Designing a minibinder against an archaeal VapC toxin

The starting design was a 73-residue helical minibinder, modelled against a type II toxin-antitoxin system VapC family toxin from a Thermoprotei archaeon.

Target sequence: MIYDTSIVIEMIRRNRFAEGSISVLTLIEVLRGVKSSKREKTKKLLEEIFDIYYLDNEIILKYCELYNFLKKEGKLIPDADLIIAATALTYGEELITKDKHFLVLEKAGLRVTVLD

Starting binder sequence: SFLRPGWSPAERLRATIRRLGLPPDSTRADIAAFRARAMRRFLEFLAEDPDSDLMREAFGPGGAERLRAWLAQ

Here is the predicted structure of the unmutated complex.
Amino acid sequence: MIYDTSIVIEMIRRNRFAEGSISVLTLIEVLRGVKSSKREKTKKLLEEIFDIYYLDNEIILKYCELYNFLKKEGKLIPDADLIIAATALTYGEELITKDKHFLVLEKAGLRVTVLD
Amino acid sequence: SFLRPGWSPAERLRATIRRLGLPPDSTRADIAAFRARAMRRFLEFLAEDPDSDLMREAFGPGGAERLRAWLAQ
Repeated sequence: MIYDTSIVIEMIRRNRFAEGSISVLTLIEVLRGVKSSKREKTKKLLEEIFDIYYLDNEIILKYCELYNFLKKEGKLIPDADLIIAATALTYGEELITKDKHFLVLEKAGLRVTVLD
Repeated sequence: SFLRPGWSPAERLRATIRRLGLPPDSTRADIAAFRARAMRRFLEFLAEDPDSDLMREAFGPGGAERLRAWLAQ
């Protein structure tokens, strides 16, 4: 499973973590919310908790494919979400999120669970 | 290290063990225990900065007090 940023924030809110993966985009979004003096240690701790998908060639090419797909549908979503979805598709991960925006990508093969 | 499409569960497990710096014979239970300690350390470190945007987003006003109370259990 890959968790988007909305789910990681919920895990923090509830003091209840599950094993799994996050995108580097989720790592960035969490880290920009802490002081610069605390970022290196926070990054290390998140990398211990989660497996991290950094960007690679396959994710980059998948992003472009999904972007064009959604542009034709008139249903573009934010780039961070699209990179997260591209990561899930590239690595065959189910995406867990609170955001219904991802449902537009089920036609592209994305496996999505939307939580309340 | 980076993850690849088509890796077996065993390949992914070995890569995780190496990345976390755990002994090569570590089990899934050893990884889970390590991660549980990392999760607690993360929350403890987060609670040191009660005014961070992350604290406000996750807990709202007064969230550091609630997190510290939970950590004291």

The binder's helix 2 laid F42 on a hydrophobic patch formed by target I12, F17, T42, L45, L46 and I49. Helix 3 rested against target I9, I12, R13 and the region around G33, while helix 1 and the N-terminal loop lay near target D51, Y53 and Y91. All structures and binding effects described here are computed estimates that only experiments could confirm.

The first variant, R12A with E57L, scored about the same as the start and was set aside. Alanine gave up the arginine's salt bridges to target D51 and E93 and its hydrogen bonds to S21 and Y53, so this network seemed dispensable here. Leucine preserved the glutamate's contacts with target I9 and R13.

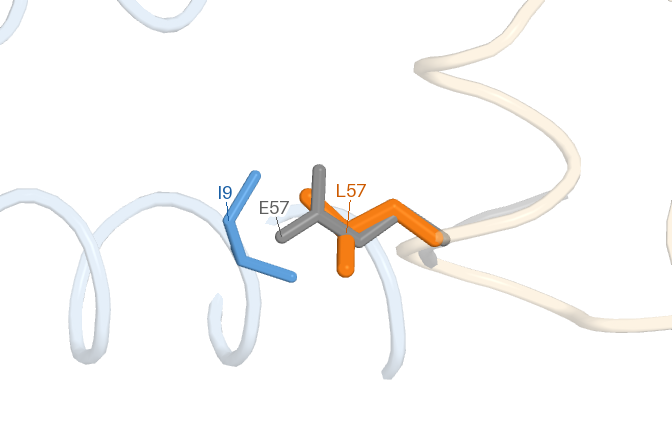
E57L beside target I9, with the old side chain gray, the new one orange and target residues blue. In every panel, a dashed line is a polar contact in that particular model; a bond that most other predictions lack is treated as absent in the text.

With R19P and R41D, predicted affinity decreased. Proline lost the arginine's bonds to target D51 and the E47 backbone, and may have strained helix 1. Aspartate removed a salt bridge to target E48.

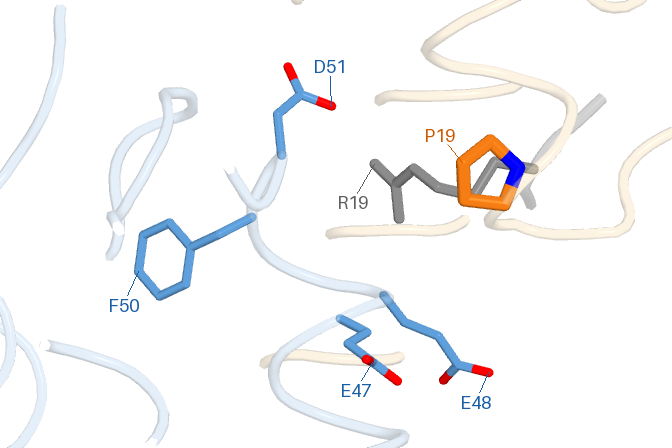
R19P with target E47, E48, F50 and D51.

R12K and L43F left the score essentially unchanged. Lysine kept none of the arginine's steady contacts, again at no evident cost. Phenylalanine stayed against target N15 and exchanged F17 for I12, one hydrophobic neighbour for another.

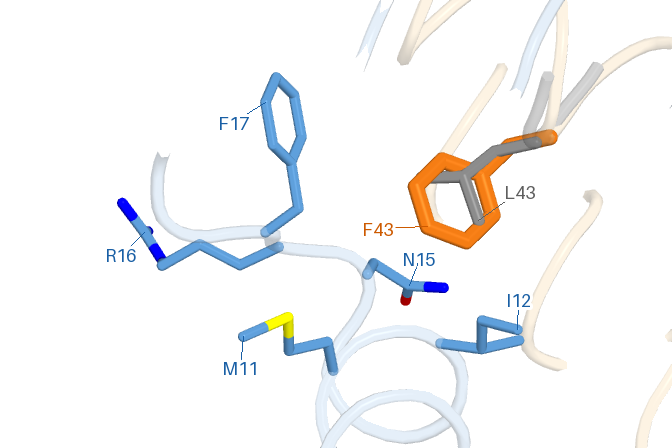
L43F near target I12, N15 and F17.

F45Y with E57R performed on a par with the start in silico. Tyrosine lay against target K38, K41 and L45 as phenylalanine had, and its hydroxyl found no partner. Arginine still touched target I9, but the backbone hydrogen bond to R13 disappeared.

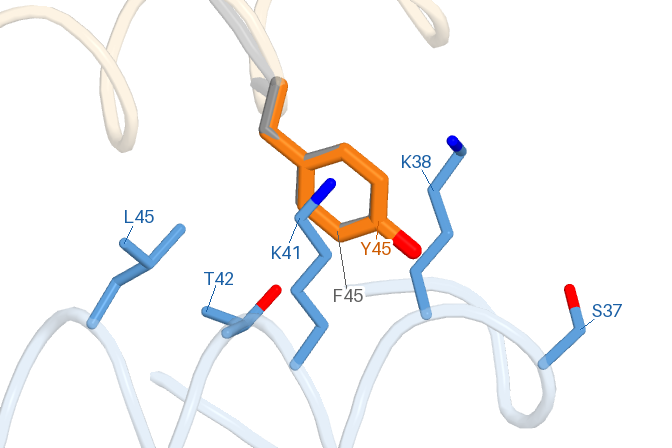
F45Y beside target K38, K41 and L45.

L43E and E57K were far inferior by the score. No reliable binding arrangement emerged, so the new contacts could not be read. Since position 57 had tolerated arginine, the likelier cause was a charge replacing the leucine that had covered target N15 and F17.

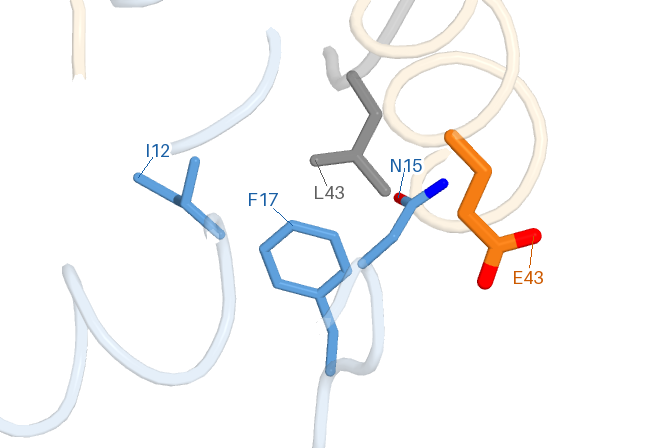
L43E with target I12, N15 and F17.

With F2Y and F59Y, the modelled interface improved, and this became the best design so far. F2 had made no lasting contact, whereas Y2 touched target D51 and hydrogen-bonded to the I52 backbone. Y59 retained the ring's packing on target I12 and R13 and added hydrogen bonds to N15 and the I12 backbone. Both tyrosines found polar partners, so either could have contributed.

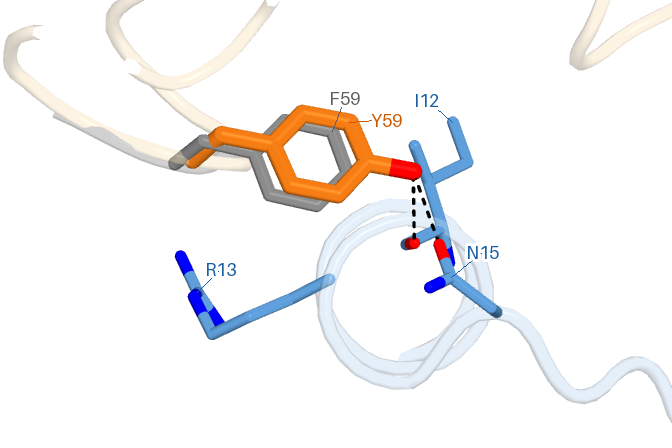
F59Y with target I12, R13 and N15.

R41E and F42W, added to that design, underperformed in silico. The arginine had by now only grazed the target, and glutamate gained a salt bridge to target K41. Tryptophan kept the phenylalanine's contacts and reached target V30, but binder L54 lost V30 and F45 lost target L45. The larger ring may have displaced its neighbours.

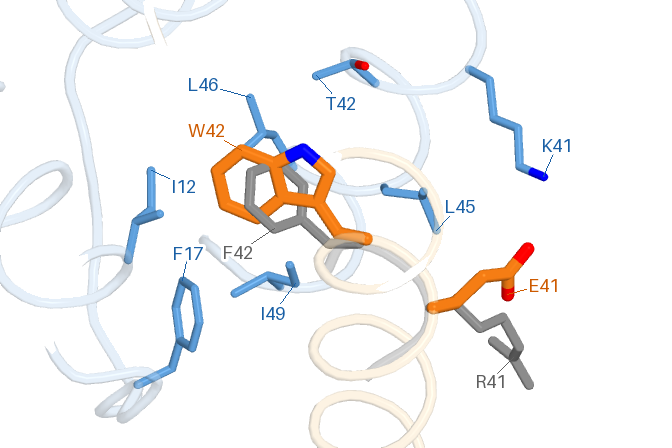
F42W and R41E among target I12, F17, K41, T42, L45, L46 and I49.

T16I with F45V increased predicted affinity, and both were carried forward with the tyrosines as the best design so far. Isoleucine packed against target D51, which threonine had only brushed. Valine gave up target L45 but stayed against K38 and K41, so a ring was apparently unnecessary there. Binder R19 also shifted from target D51 to a salt bridge with E47 and a hydrogen bond with Y54. The gain could not be assigned to either substitution alone.

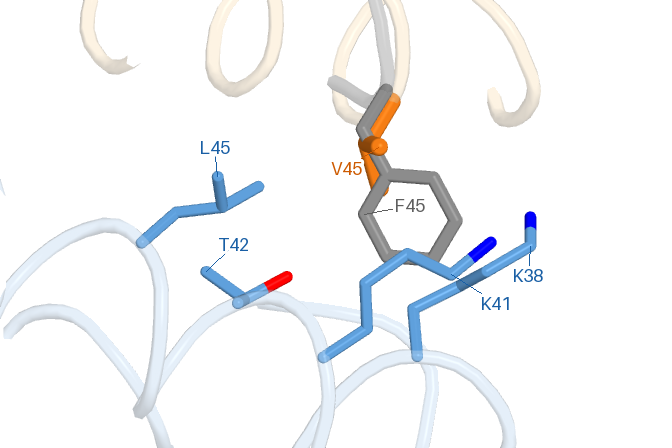
F45V beside target K38, K41, T42 and L45.

The modelled interface deteriorated with M39W and Y59W. W39 added target M11, I12 and N15 to the methionine's contacts, but binder F42 and L43 both lost target F17, which suggested crowding. W59 still bonded to the target I12 backbone but lacked the tyrosine's hydrogen bond to N15.

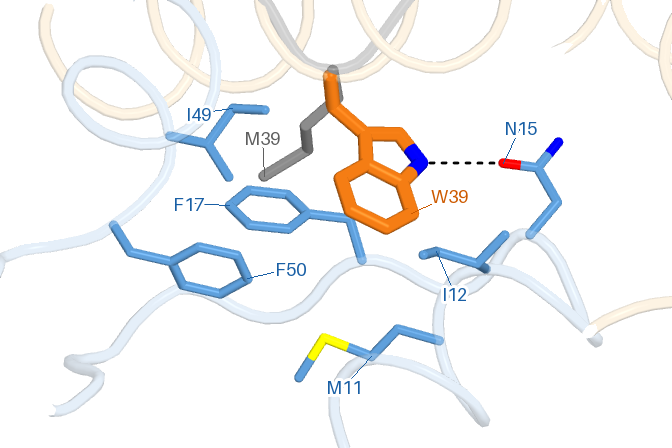
M39W near target M11, I12, N15, F17 and I49.

A38I with L54F was inferior by the score. Isoleucine extended the alanine's reach from target E48 to L45 and I49, and phenylalanine traded target V34 for I9. Meanwhile binder E57 lost its contacts and A58 left target I12, as though added bulk had disturbed the seating of helix 3.

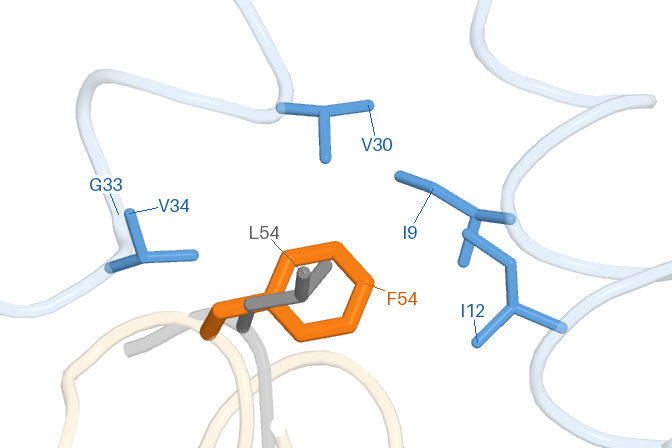
L54F among target I9, I12, V30, G33 and V34.

R41M and E57D made no appreciable difference to predicted affinity and were not kept. Methionine rested on target L45 as arginine did, so the charge seemed unnecessary. The shorter aspartate lost target I9 but retained the backbone hydrogen bond to R13.

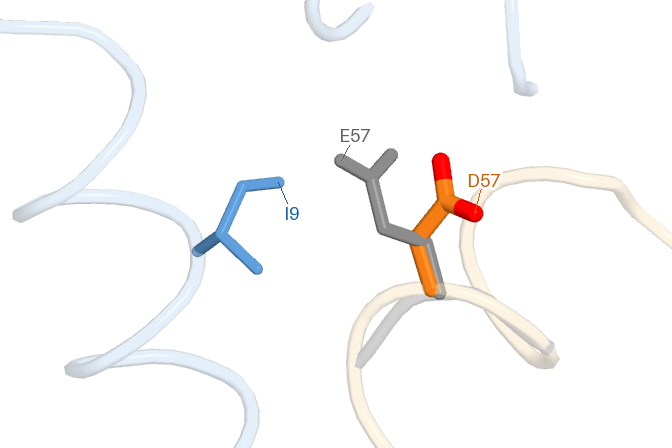
E57D beside target I9.

Predicted affinity decreased sharply with D49Y and Y59E. Y49 remained against target K35 and K38, but the salt bridges from binder positions 48 and 49 to K38 both vanished. E59 hardly reached target I12, R13 or N15. The variant thus gave up both charge pairing and a well-placed ring, and either loss may have been costly.

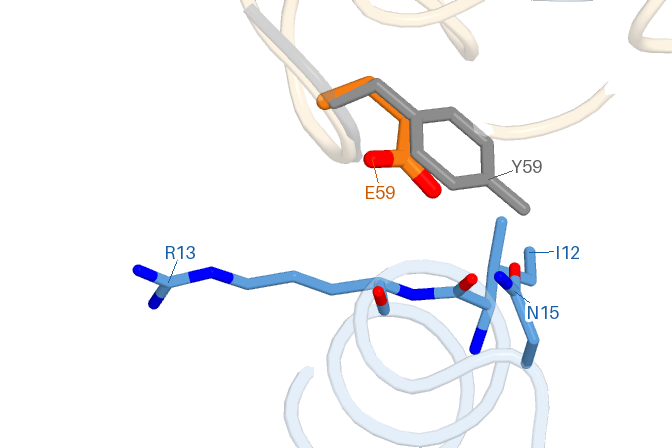
Y59E with target I12, R13 and N15.

R4F with R12E underperformed the best design so far in silico. Position 4 lost only a glancing contact with target Y91. Glutamate at 12 abandoned the bonds to target D51, Y53 and E93 and may have been repelled by the two acids. Binder Y2 and L3 also lost hydrogen bonds.

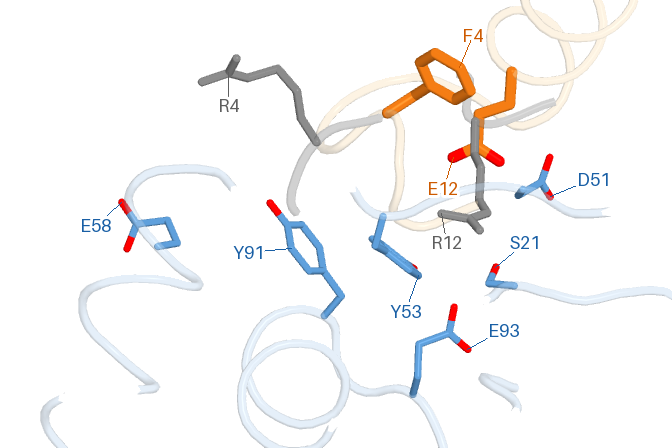
R12E and R4F with target D51, Y53, Y91 and E93.

R12A, this time with A32V, decreased predicted affinity. Valine, like alanine before it, scarcely touched target E19. The arginine's network vanished, along with the hydrogen bonds from binder Y2 to target I52 and L3 to Y91. Since R12A had been tolerated earlier, the arginine may have mattered more once Y2 was anchored nearby, although A32V could also have been responsible.

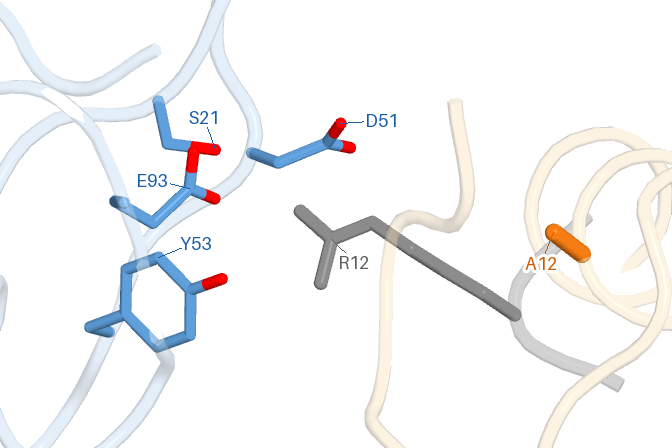
R12A with target S21, D51, Y53 and E93.

The pair R4M and R41V was inferior by the score. Methionine still grazed target Y91 and valine still lay on L45, so the local contacts did not explain the result. Farther away, binder Y2 and R19 both lost target Y54.

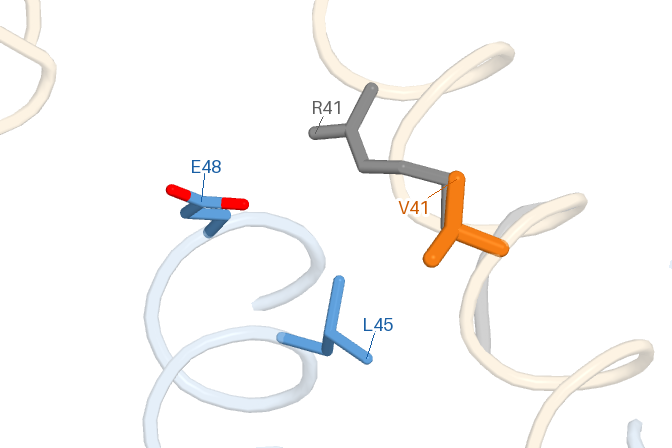
R41V beside target L45 and E48.

With L20N and R35I, the modelled interface deteriorated. Asparagine remained against target E48, as leucine had. Isoleucine kept only the packing on target I49, forfeiting the arginine's salt bridges to E19 and D51 and its hydrogen bonds to the E48 and I49 backbone. A short nonpolar side chain cannot supply these, which probably accounted for much of the decline.

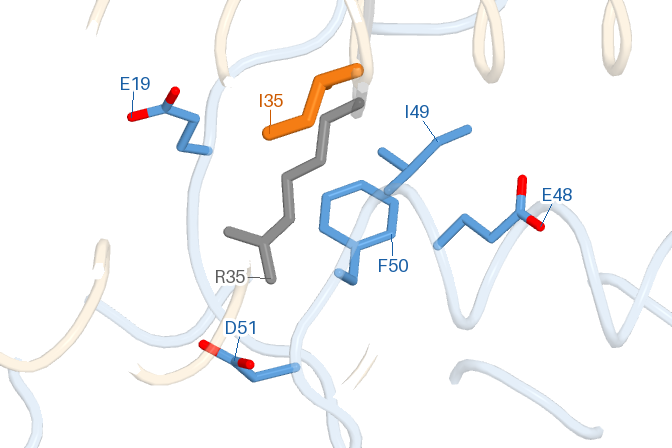
R35I with target E19, E48, I49 and D51.

L20E with F42L underperformed by a wide margin in silico. Glutamate placed a negative charge beside target E48, where leucine had packed. The smaller L42 no longer reached target I12 or L46. Repulsion and an underfilled hydrophobic patch were both plausible causes.

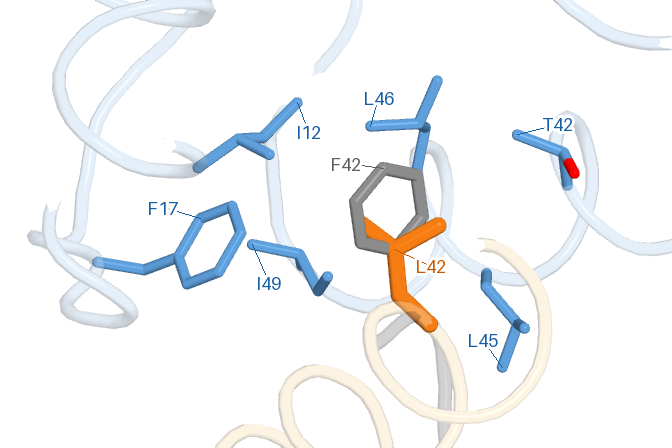
F42L among target I12, F17, T42, L45, L46 and I49.

Y2V and Y59F decreased predicted affinity. Valine lost the hydrogen bond to the target I52 backbone and the packing on Y54. Phenylalanine still covered target I12 and R13 but had no hydroxyl for N15 or the I12 backbone. This supported the value of the tyrosines as a pair, without separating them.

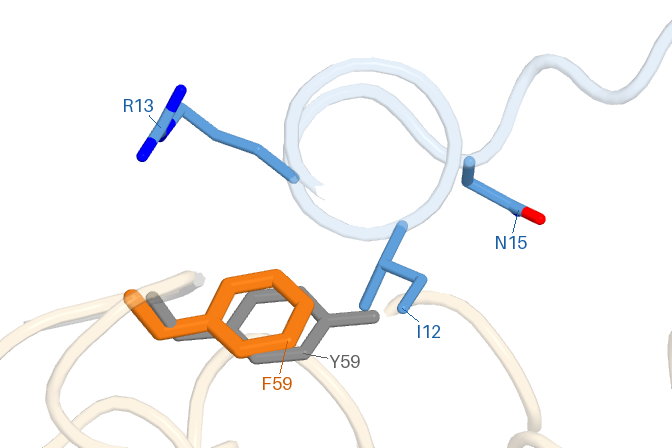
Y59F with target I12, R13 and N15.

The best design overall carried F2Y, T16I, F45V and F59Y. It was far superior to the start by the score, and its interface was predicted with confidence.

Final binder sequence: SYLRPGWSPAERLRAIIRRLGLPPDSTRADIAAFRARAMRRFLEVLAEDPDSDLMREAYGPGGAERLRAWLAQ

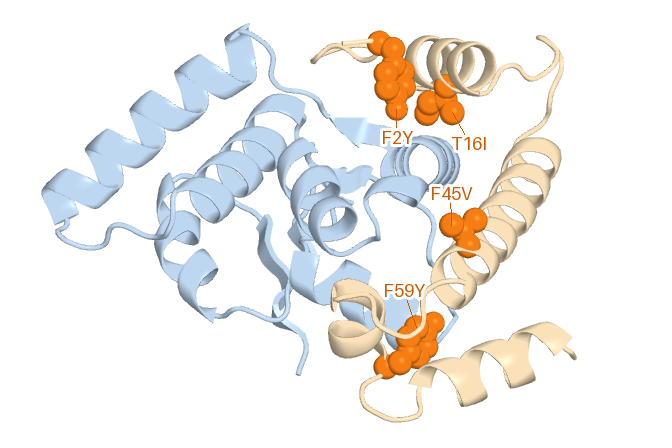
The final complex, with the target pale blue, the binder pale orange and side chains that differ from the start as orange spheres.

The predictions favor a closely fitted hydrophobic centre with polar contacts around it, although paired substitutions leave each position's share uncertain. The centre has binder F42 on the target patch around I12, F17 and I49, with M39 and a nonpolar residue at 43 beside it, and L54 against target V30 and V34. At the edges, the predictions favor tyrosines at binder positions 2 and 59, where they can both pack and hydrogen-bond, and isoleucine at 16 together with valine at 45. They also favor arginines at 19, 35 and, in the final setting, 12, facing the target's acidic residues, with binder E48 and D49 facing target K38.

Binder position 57 appears tolerant, and 41 accepts methionine. The predictions argue against extra bulk at 39, 42 or 54, a smaller side chain at 42, proline within helix 1, and acids at 12, 20, 43 or 59. Larger side chains that touched more of the target often cost their neighbours contacts, so the models favor fit over sheer coverage.